Scientist: The target is a phosphopantetheine-binding protein from Corynebacterium, possibly just one domain of it, and the binder is an antibody Fv.

Target sequence: MTEENAVNNHTNEPQLTRESMKAGVGKIMNIPADQVEENESLVDQGLDSLRLVTLIEEWRTDGADIDFHAFLEADTLNEWYELLHI

Starting design: VH: QVQLVQSGAEVRKPGASVKVSCKASGDGFGIHILSWVRQAPGQGLEWMGSILPIVDVTAYAQKFQGRVTITADESTSTAYMELSSLRSEDTAIYYCARPLGLRGGLGSWGKGTLVTVSS VL: DIQMTQSPSTLSASIGDRVTITCRASEGIKNRLAWYQQKPGKAPKLLIYKASTLQSGAPSRFSGSGSGTDFTLTISSLQPDDFATYYCQQAGTLTGTFGGGTKLEIK

How does the design sit?

Colleague: All structures and outcomes here come from computer predictions, with no experiment behind them. Numbering is sequential along each chain; H: marks the heavy chain, L: the light, and unprefixed residues are the target's.

The heavy chain makes mostly nonpolar contacts: H:Ile31 with Leu50, CDR-H2 with Val53, Phe68 and His69, and H:Leu102 with Val43, Ser49 and Leu52. H:Arg103, L:Lys30, L:Arg32 and L:Lys50 form salt bridges among the acidic Asp44, Glu73, Asp75 and Glu79. CDR-L3 lies against His69, Leu72 and Glu73.

Scientist: Taking that as the reference, what about lysine in place of L:Thr95, which only grazes Glu73?

Colleague: The substitution is predicted to be beneficial and enters the reference. Lysine also just grazes Glu73, so contacts don't explain the gain, though positive charge may suit this acidic neighbourhood.

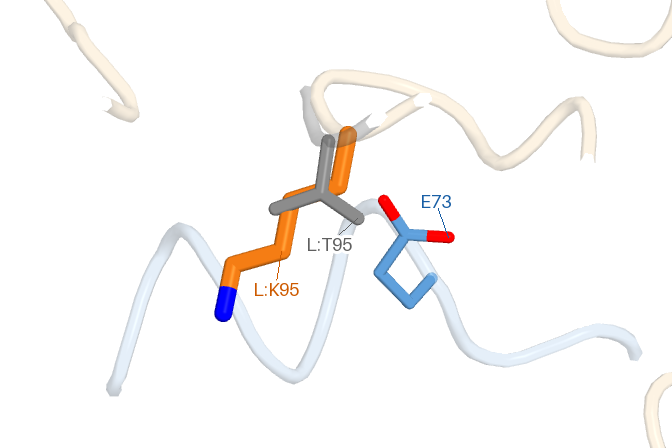
Lysine in place of L:Thr95 near Glu73, with the old side chain gray, the new one orange and target residues blue. Dashes in these pictures mark polar contacts in a single prediction; the description keeps to bonds found in a majority of the models.

Scientist: Next are tyrosine in place of L:Arg32 and serine in place of L:Thr93. The arginine salt-bridges Glu73 and Asp75; the threonine rests on Leu72 and hydrogen-bonds to Leu72 and Glu73.

Colleague: This variant is superior by the score, and both substitutions carry forward. L:Tyr32 hydrogen-bonds to Ser41 and Asp75 and packs against Asp75. L:Ser93 keeps the threonine's contacts, and the L:Lys95 backbone now bonds to Glu73. A hydroxyl-bearing ring may fit better than arginine, but the credit can't be divided.

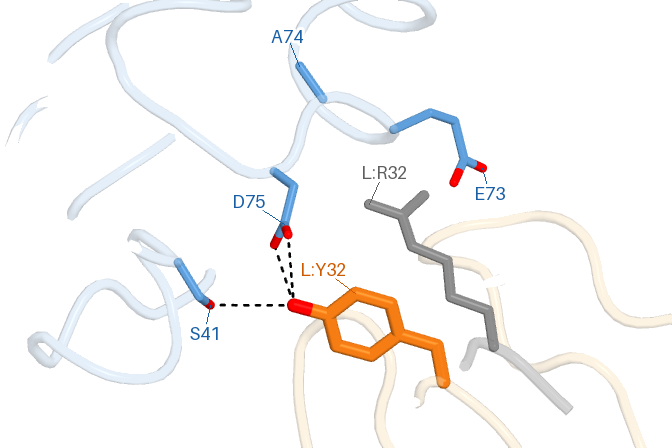
Tyrosine in place of L:Arg32, with Ser41, Glu73, Ala74 and Asp75.

Scientist: Consider threonine in place of H:Val55, asparagine in place of H:Arg103 and tryptophan in place of L:Tyr32. The valine touches Phe68, the tyrosine Ser41 and Asp75. The arginine pairs with Asp75 and bonds to the backbone of Leu72, Glu73 and Ala74.

Colleague: Together they are predicted to be strongly deleterious, and no reliable pose emerges. Asparagine lacks arginine's reach and charge, tryptophan lacks the hydroxyl, and threonine puts polarity against a ring; any could contribute.

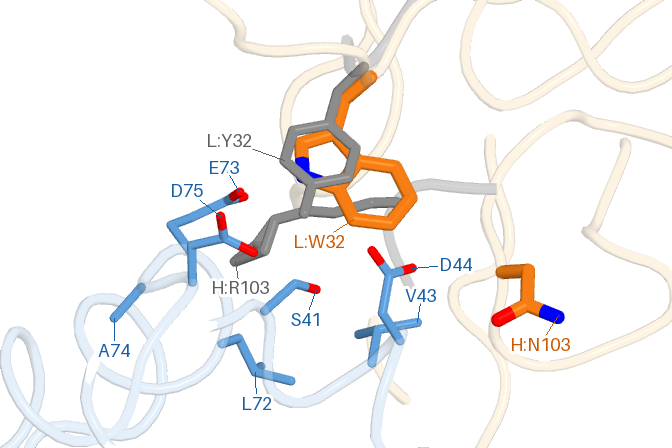
Asparagine in place of H:Arg103 and tryptophan in place of L:Tyr32, laid onto the earlier pose near Ser41 and Asp75.

Scientist: And isoleucine in place of L:Tyr32 alone, at that Ser41 and Asp75 site?

Colleague: It is inferior to the reference by the score. Isoleucine scarcely reaches Asp75 and makes neither hydrogen bond, which suggests that hydrophobic bulk alone is insufficient here.

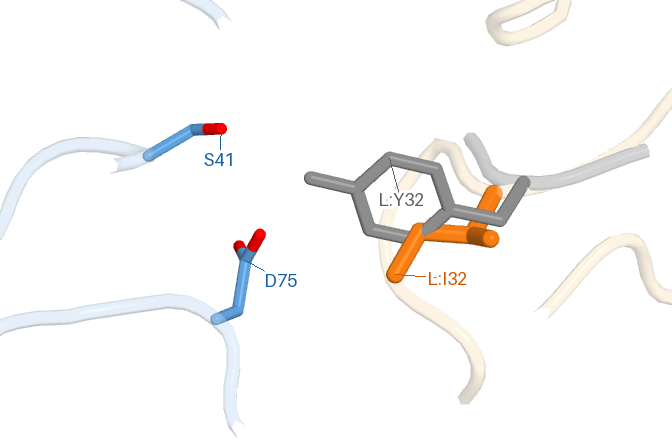
Isoleucine in place of L:Tyr32, with Ser41 and Asp75.

Scientist: What about isoleucine in place of H:Val55, alanine in place of H:Leu102 and asparagine in place of H:Arg103? The valine meets Phe68, the leucine now Val43, Asp48 and Ser49, and the arginine the stretch from Leu72 to Asp75.

Colleague: By the score this variant is far inferior, and its placement is uncertain. Shortening neighbouring CDR-H3 side chains plausibly removes both packing and hydrogen bonds, though the isoleucine could contribute too.

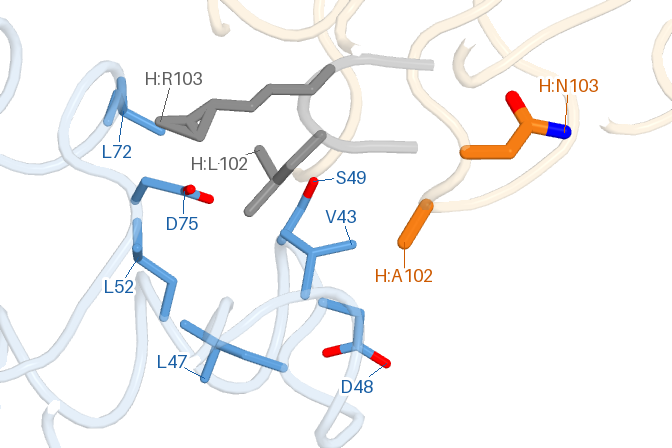
Alanine in place of H:Leu102 and asparagine in place of H:Arg103, laid onto the earlier pose near Val43, Ser49 and Asp75.

Scientist: Suppose we have methionine in place of H:Leu102, beside Val43, Asp48 and Ser49, with glutamine in place of L:Tyr32, which holds Ser41 and Asp75.

Colleague: The pair is predicted to be deleterious. Methionine keeps the leucine's partners and adds Leu52. Glutamine only brushes Glu73 and Asp75, and L:Lys30 loses its packing and salt bridge with Asp75. Those losses are a plausible cause, without clearing methionine.

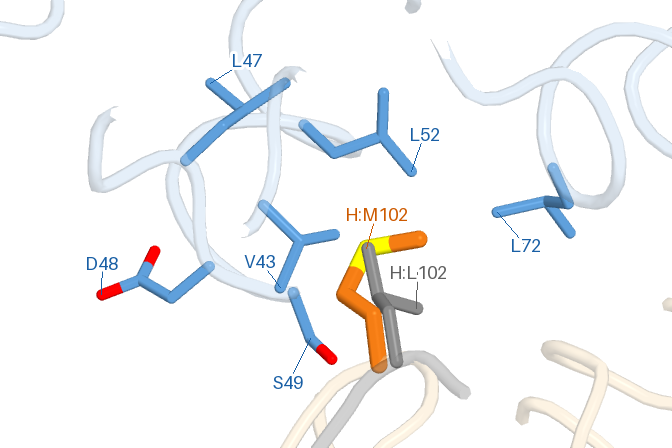
Methionine in place of H:Leu102, with Val43, Asp48, Ser49 and Leu52.

Scientist: How about alanine in place of that same H:Leu102, with proline in place of L:Gly92, which hardly contacts Glu73?

Colleague: The prediction is sharply deleterious, with no dependable pose. Alanine probably leaves a gap where leucine packs, while proline may restrict the CDR-L3 backbone.

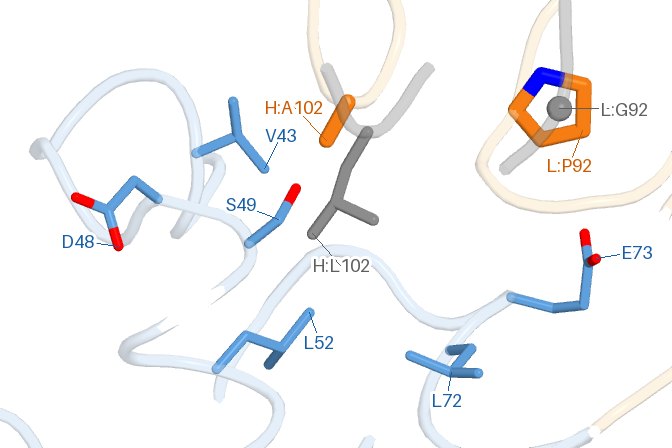
Alanine in place of H:Leu102 and proline in place of L:Gly92, with Val43, Ser49 and Glu73.

Scientist: Another variant has threonine in place of H:Val55, tyrosine in place of H:Leu102 and aspartate in place of L:Gly92. The originals lie by Phe68, the Val43 patch and Glu73, respectively.

Colleague: It is much inferior by the score and cannot be placed with confidence. Tyrosine may crowd the patch, aspartate may repel Glu73, and threonine is less suited to nonpolar packing. Their effects can't be separated.

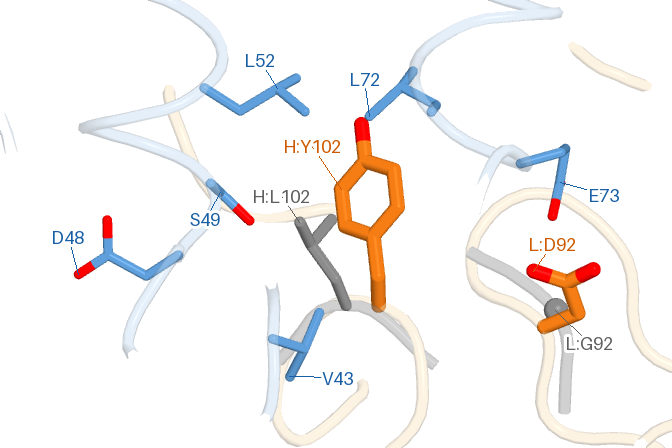
Tyrosine in place of H:Leu102 and aspartate in place of L:Gly92, laid onto the earlier pose near Val43, Ser49 and Glu73.

Scientist: What does lysine in place of L:Ser93 do? The serine packs against Leu72 and bonds to Leu72 and Glu73.

Colleague: It is predicted to be deleterious. Lysine keeps those contacts and adds a bond to the Ala74 backbone. However, H:Arg103 loses its bonds to Leu72 and Ala74, and L:Tyr32 its bond to Ser41. The two cations seem to compete for the same backbone oxygens.

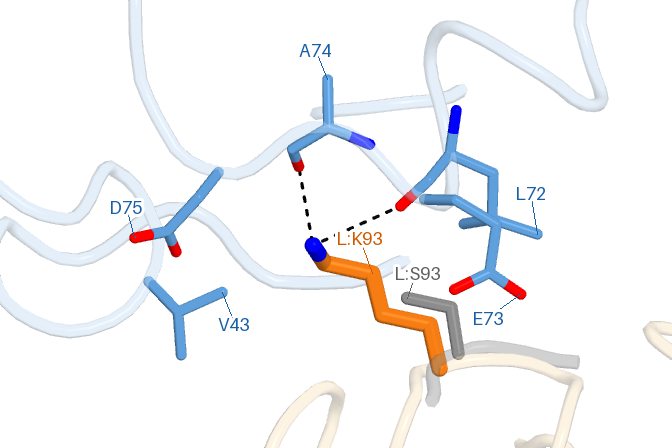
Lysine in place of L:Ser93, with Leu72, Glu73, Ala74 and Asp75.

Scientist: Now take phenylalanine in place of H:Leu34, lysine in place of H:Arg103 and leucine in place of H:Gly104. Only the arginine has steady contacts, from Leu72 to Asp75.

Colleague: The score rates this variant superior, and it becomes the reference. H:Lys103 keeps the backbone bonds and packs against Val43 and Glu73, without the Asp75 salt bridge. H:Leu52 gains Phe68 and H:Leu102 gains Leu47. Meanwhile, L:Ser93 loses its hydrogen bonds and Leu72 packing, and L:Glu27 comes near the like-charged Glu73. H:Phe34 and H:Leu104 make no lasting target contact but might reshape the loops, so lysine can't take sole credit.

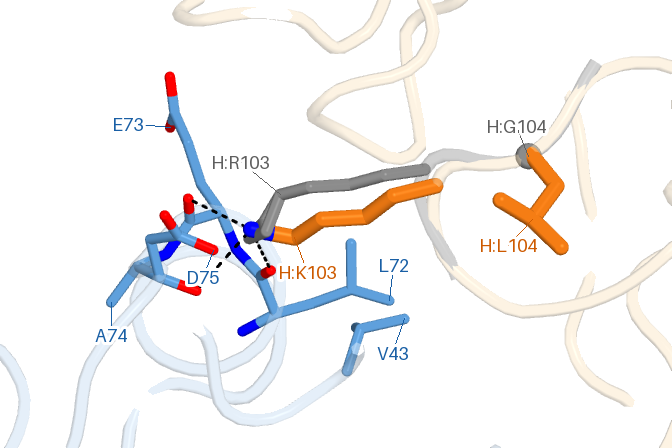
Lysine in place of H:Arg103 and leucine in place of H:Gly104, with Val43, Leu72, Glu73, Ala74 and Asp75.

Scientist: What of valine in place of H:Ile54, glycine in place of H:Leu102 and asparagine in place of L:Leu94? H:Ile54 touches Val53, L:Leu94 touches Leu72, and H:Leu102 now covers Leu47, Asp48, Ser49 and Leu52.

Colleague: This combination is predicted to be severely deleterious, leaving no trustworthy pose. Each substitution removes nonpolar surface, so lost packing is a likely explanation.

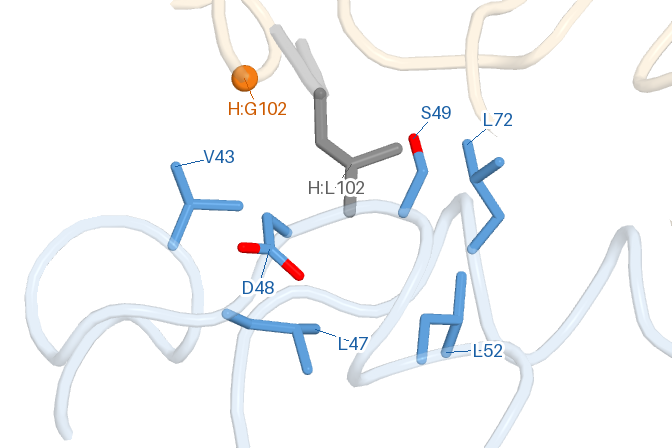
Glycine in place of H:Leu102, laid onto the earlier pose near Leu47, Asp48, Ser49 and Leu52.

Scientist: Then there are isoleucine in place of H:Thr58, methionine in place of H:Leu102 and threonine in place of L:Leu94. The H:Thr58 backbone bonds to His69, and the leucines meet the Leu47 patch and Leu72, respectively.

Colleague: By the score, that is inferior. H:Ile58 hardly reaches His69, methionine trades Leu47 for Leu72, and H:Lys103 loses its Ala74 bond. L:Thr94 keeps Leu72 and adds hydrogen bonds to Glu73, apparently too little to compensate.

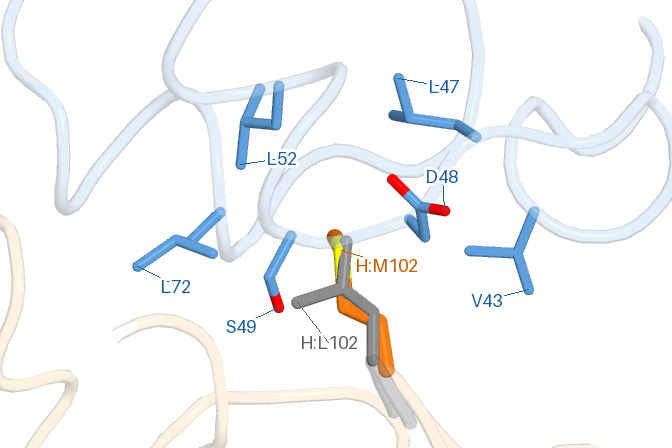
Methionine in place of H:Leu102, with Leu47, Asp48, Ser49, Leu52 and Leu72.

Scientist: And phenylalanine alone in place of H:Leu102, which lies against Leu47, Asp48, Ser49 and Leu52?

Colleague: That substitution is far inferior by the score. The ring touches Leu52 and Leu72 but abandons Leu47, Asp48 and Ser49. Both residues are hydrophobic, so shape appears to matter here.

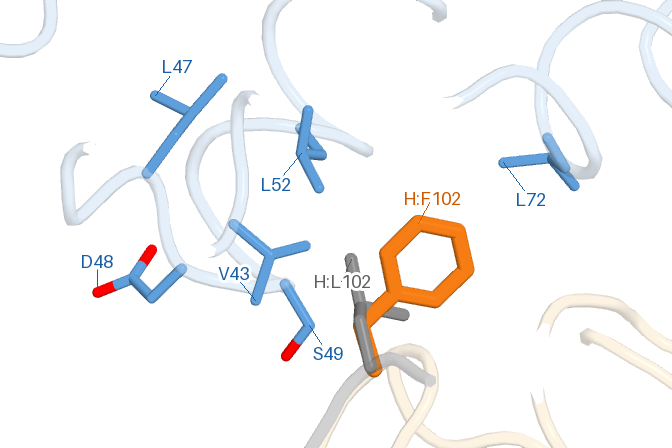
Phenylalanine in place of H:Leu102, with Leu47, Asp48, Ser49, Leu52 and Leu72.

Scientist: How do asparagine in place of H:Lys103 and valine in place of L:Tyr32 fare? The lysine holds the backbone from Leu72 to Ala74, and the tyrosine holds Ser41 and Asp75.

Colleague: They are predicted to be highly deleterious. Asparagine retains Val43 and bonds to Asp75 but loses the backbone, while valine has no steady contact. CDR-H2 picks up Leu72, and H:Ile31 leaves Leu50. Both replacements seem too short to keep the original hydrogen bonds.

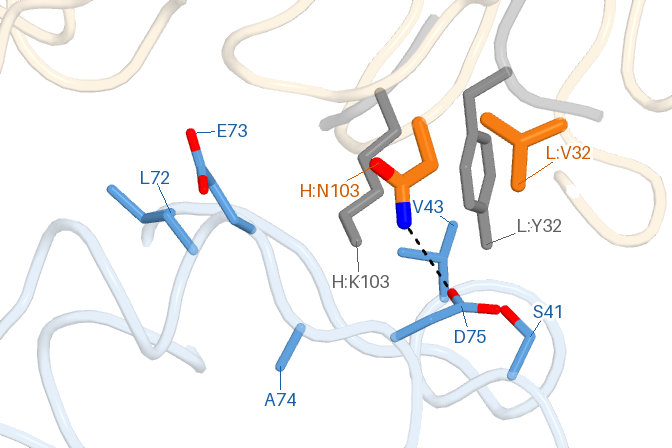
Asparagine in place of H:Lys103 and valine in place of L:Tyr32, with Ser41, Val43 and Leu72 through Asp75.

Scientist: Consider valine in place of H:Ile54, lysine in place of L:Tyr32 and valine in place of L:Ser93. The originals contact Val53, the Ser41 and Asp75 pair, and Glu73, respectively.

Colleague: The score marks this variant as greatly inferior. H:Val54 loses Val53, and L:Lys32 keeps Ser41 but swaps Asp75 for a salt bridge with Asp44. L:Val93 packs against Leu72, and CDR-L3 gains backbone bonds to Glu73. H:Lys103 pairs with Asp75 but loses its Leu72 bond. The new polar contacts apparently don't offset lost packing, including at Phe68 and Leu47.

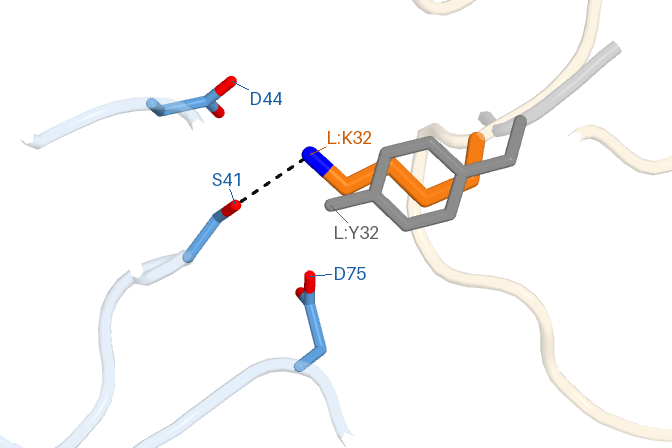
Lysine in place of L:Tyr32, with Ser41, Asp44 and Asp75.

Scientist: What about phenylalanine in place of H:Leu102, at the Leu47 patch, with threonine in place of H:Lys103, which bonds along Leu72 to Ala74?

Colleague: The predicted effect is strongly deleterious, and the pose is unresolved. Phenylalanine is already costly alone, and threonine probably can't reach the target backbone.

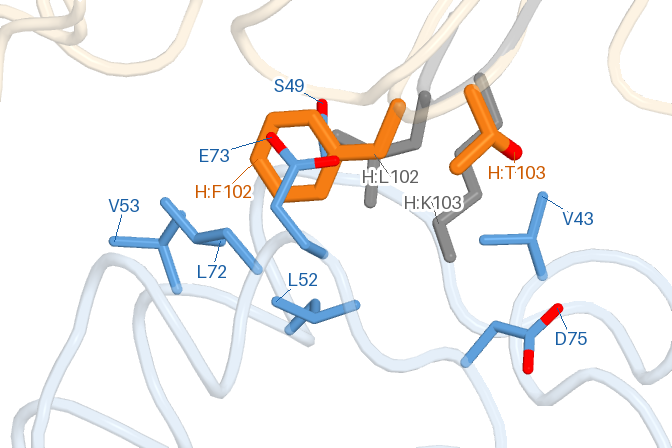
Phenylalanine in place of H:Leu102 and threonine in place of H:Lys103, with Ser49, Leu52, Leu72 and Glu73.

Scientist: Which design is best overall?

Colleague: The reference carrying H:Phe34, H:Lys103, H:Leu104, L:Tyr32, L:Ser93 and L:Lys95. It is far superior to the start by the score, with a confidently predicted interface.

Final design: VH: QVQLVQSGAEVRKPGASVKVSCKASGDGFGIHIFSWVRQAPGQGLEWMGSILPIVDVTAYAQKFQGRVTITADESTSTAYMELSSLRSEDTAIYYCARPLGLKLGLGSWGKGTLVTVSS VL: DIQMTQSPSTLSASIGDRVTITCRASEGIKNYLAWYQQKPGKAPKLLIYKASTLQSGAPSRFSGSGSGTDFTLTISSLQPDDFATYYCQQAGSLKGTFGGGTKLEIK

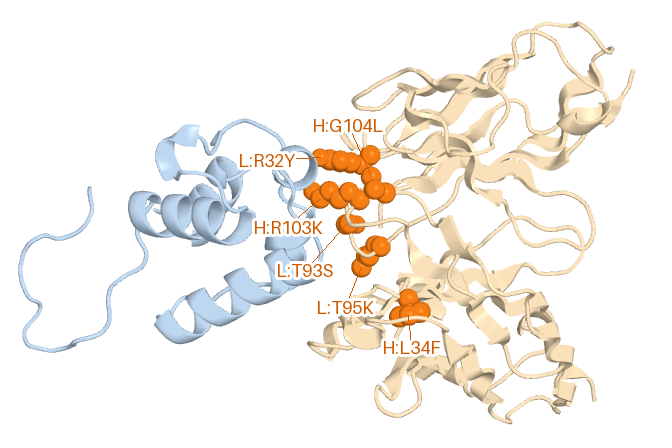
The final complex, with the target pale blue, the binder pale orange and side chains differing from the start as orange spheres.

Scientist: So what does this target want from a binder?

Colleague: The predictions favor leucine at H:102, against Leu47, Asp48, Ser49 and Leu52; a long cation at H:103, reaching the backbone from Leu72 to Ala74; and tyrosine at L:32, linking Ser41 and Asp75. Around them, the best design keeps aliphatic side chains on Leu50, Val53, Phe68 and Leu72, and L:Lys30 and L:Lys50 facing acids. Lysine is also favored at L:95.

They disfavor phenylalanine at H:102, isoleucine at L:32 and lysine at L:93, each seen alone. Tiny residues at H:102 and short ones at H:103 also look worth avoiding, though that evidence comes only from combined substitutions. Positive charge appears useful on this acidic target only where it leaves neighbouring hydrogen bonds and packing intact.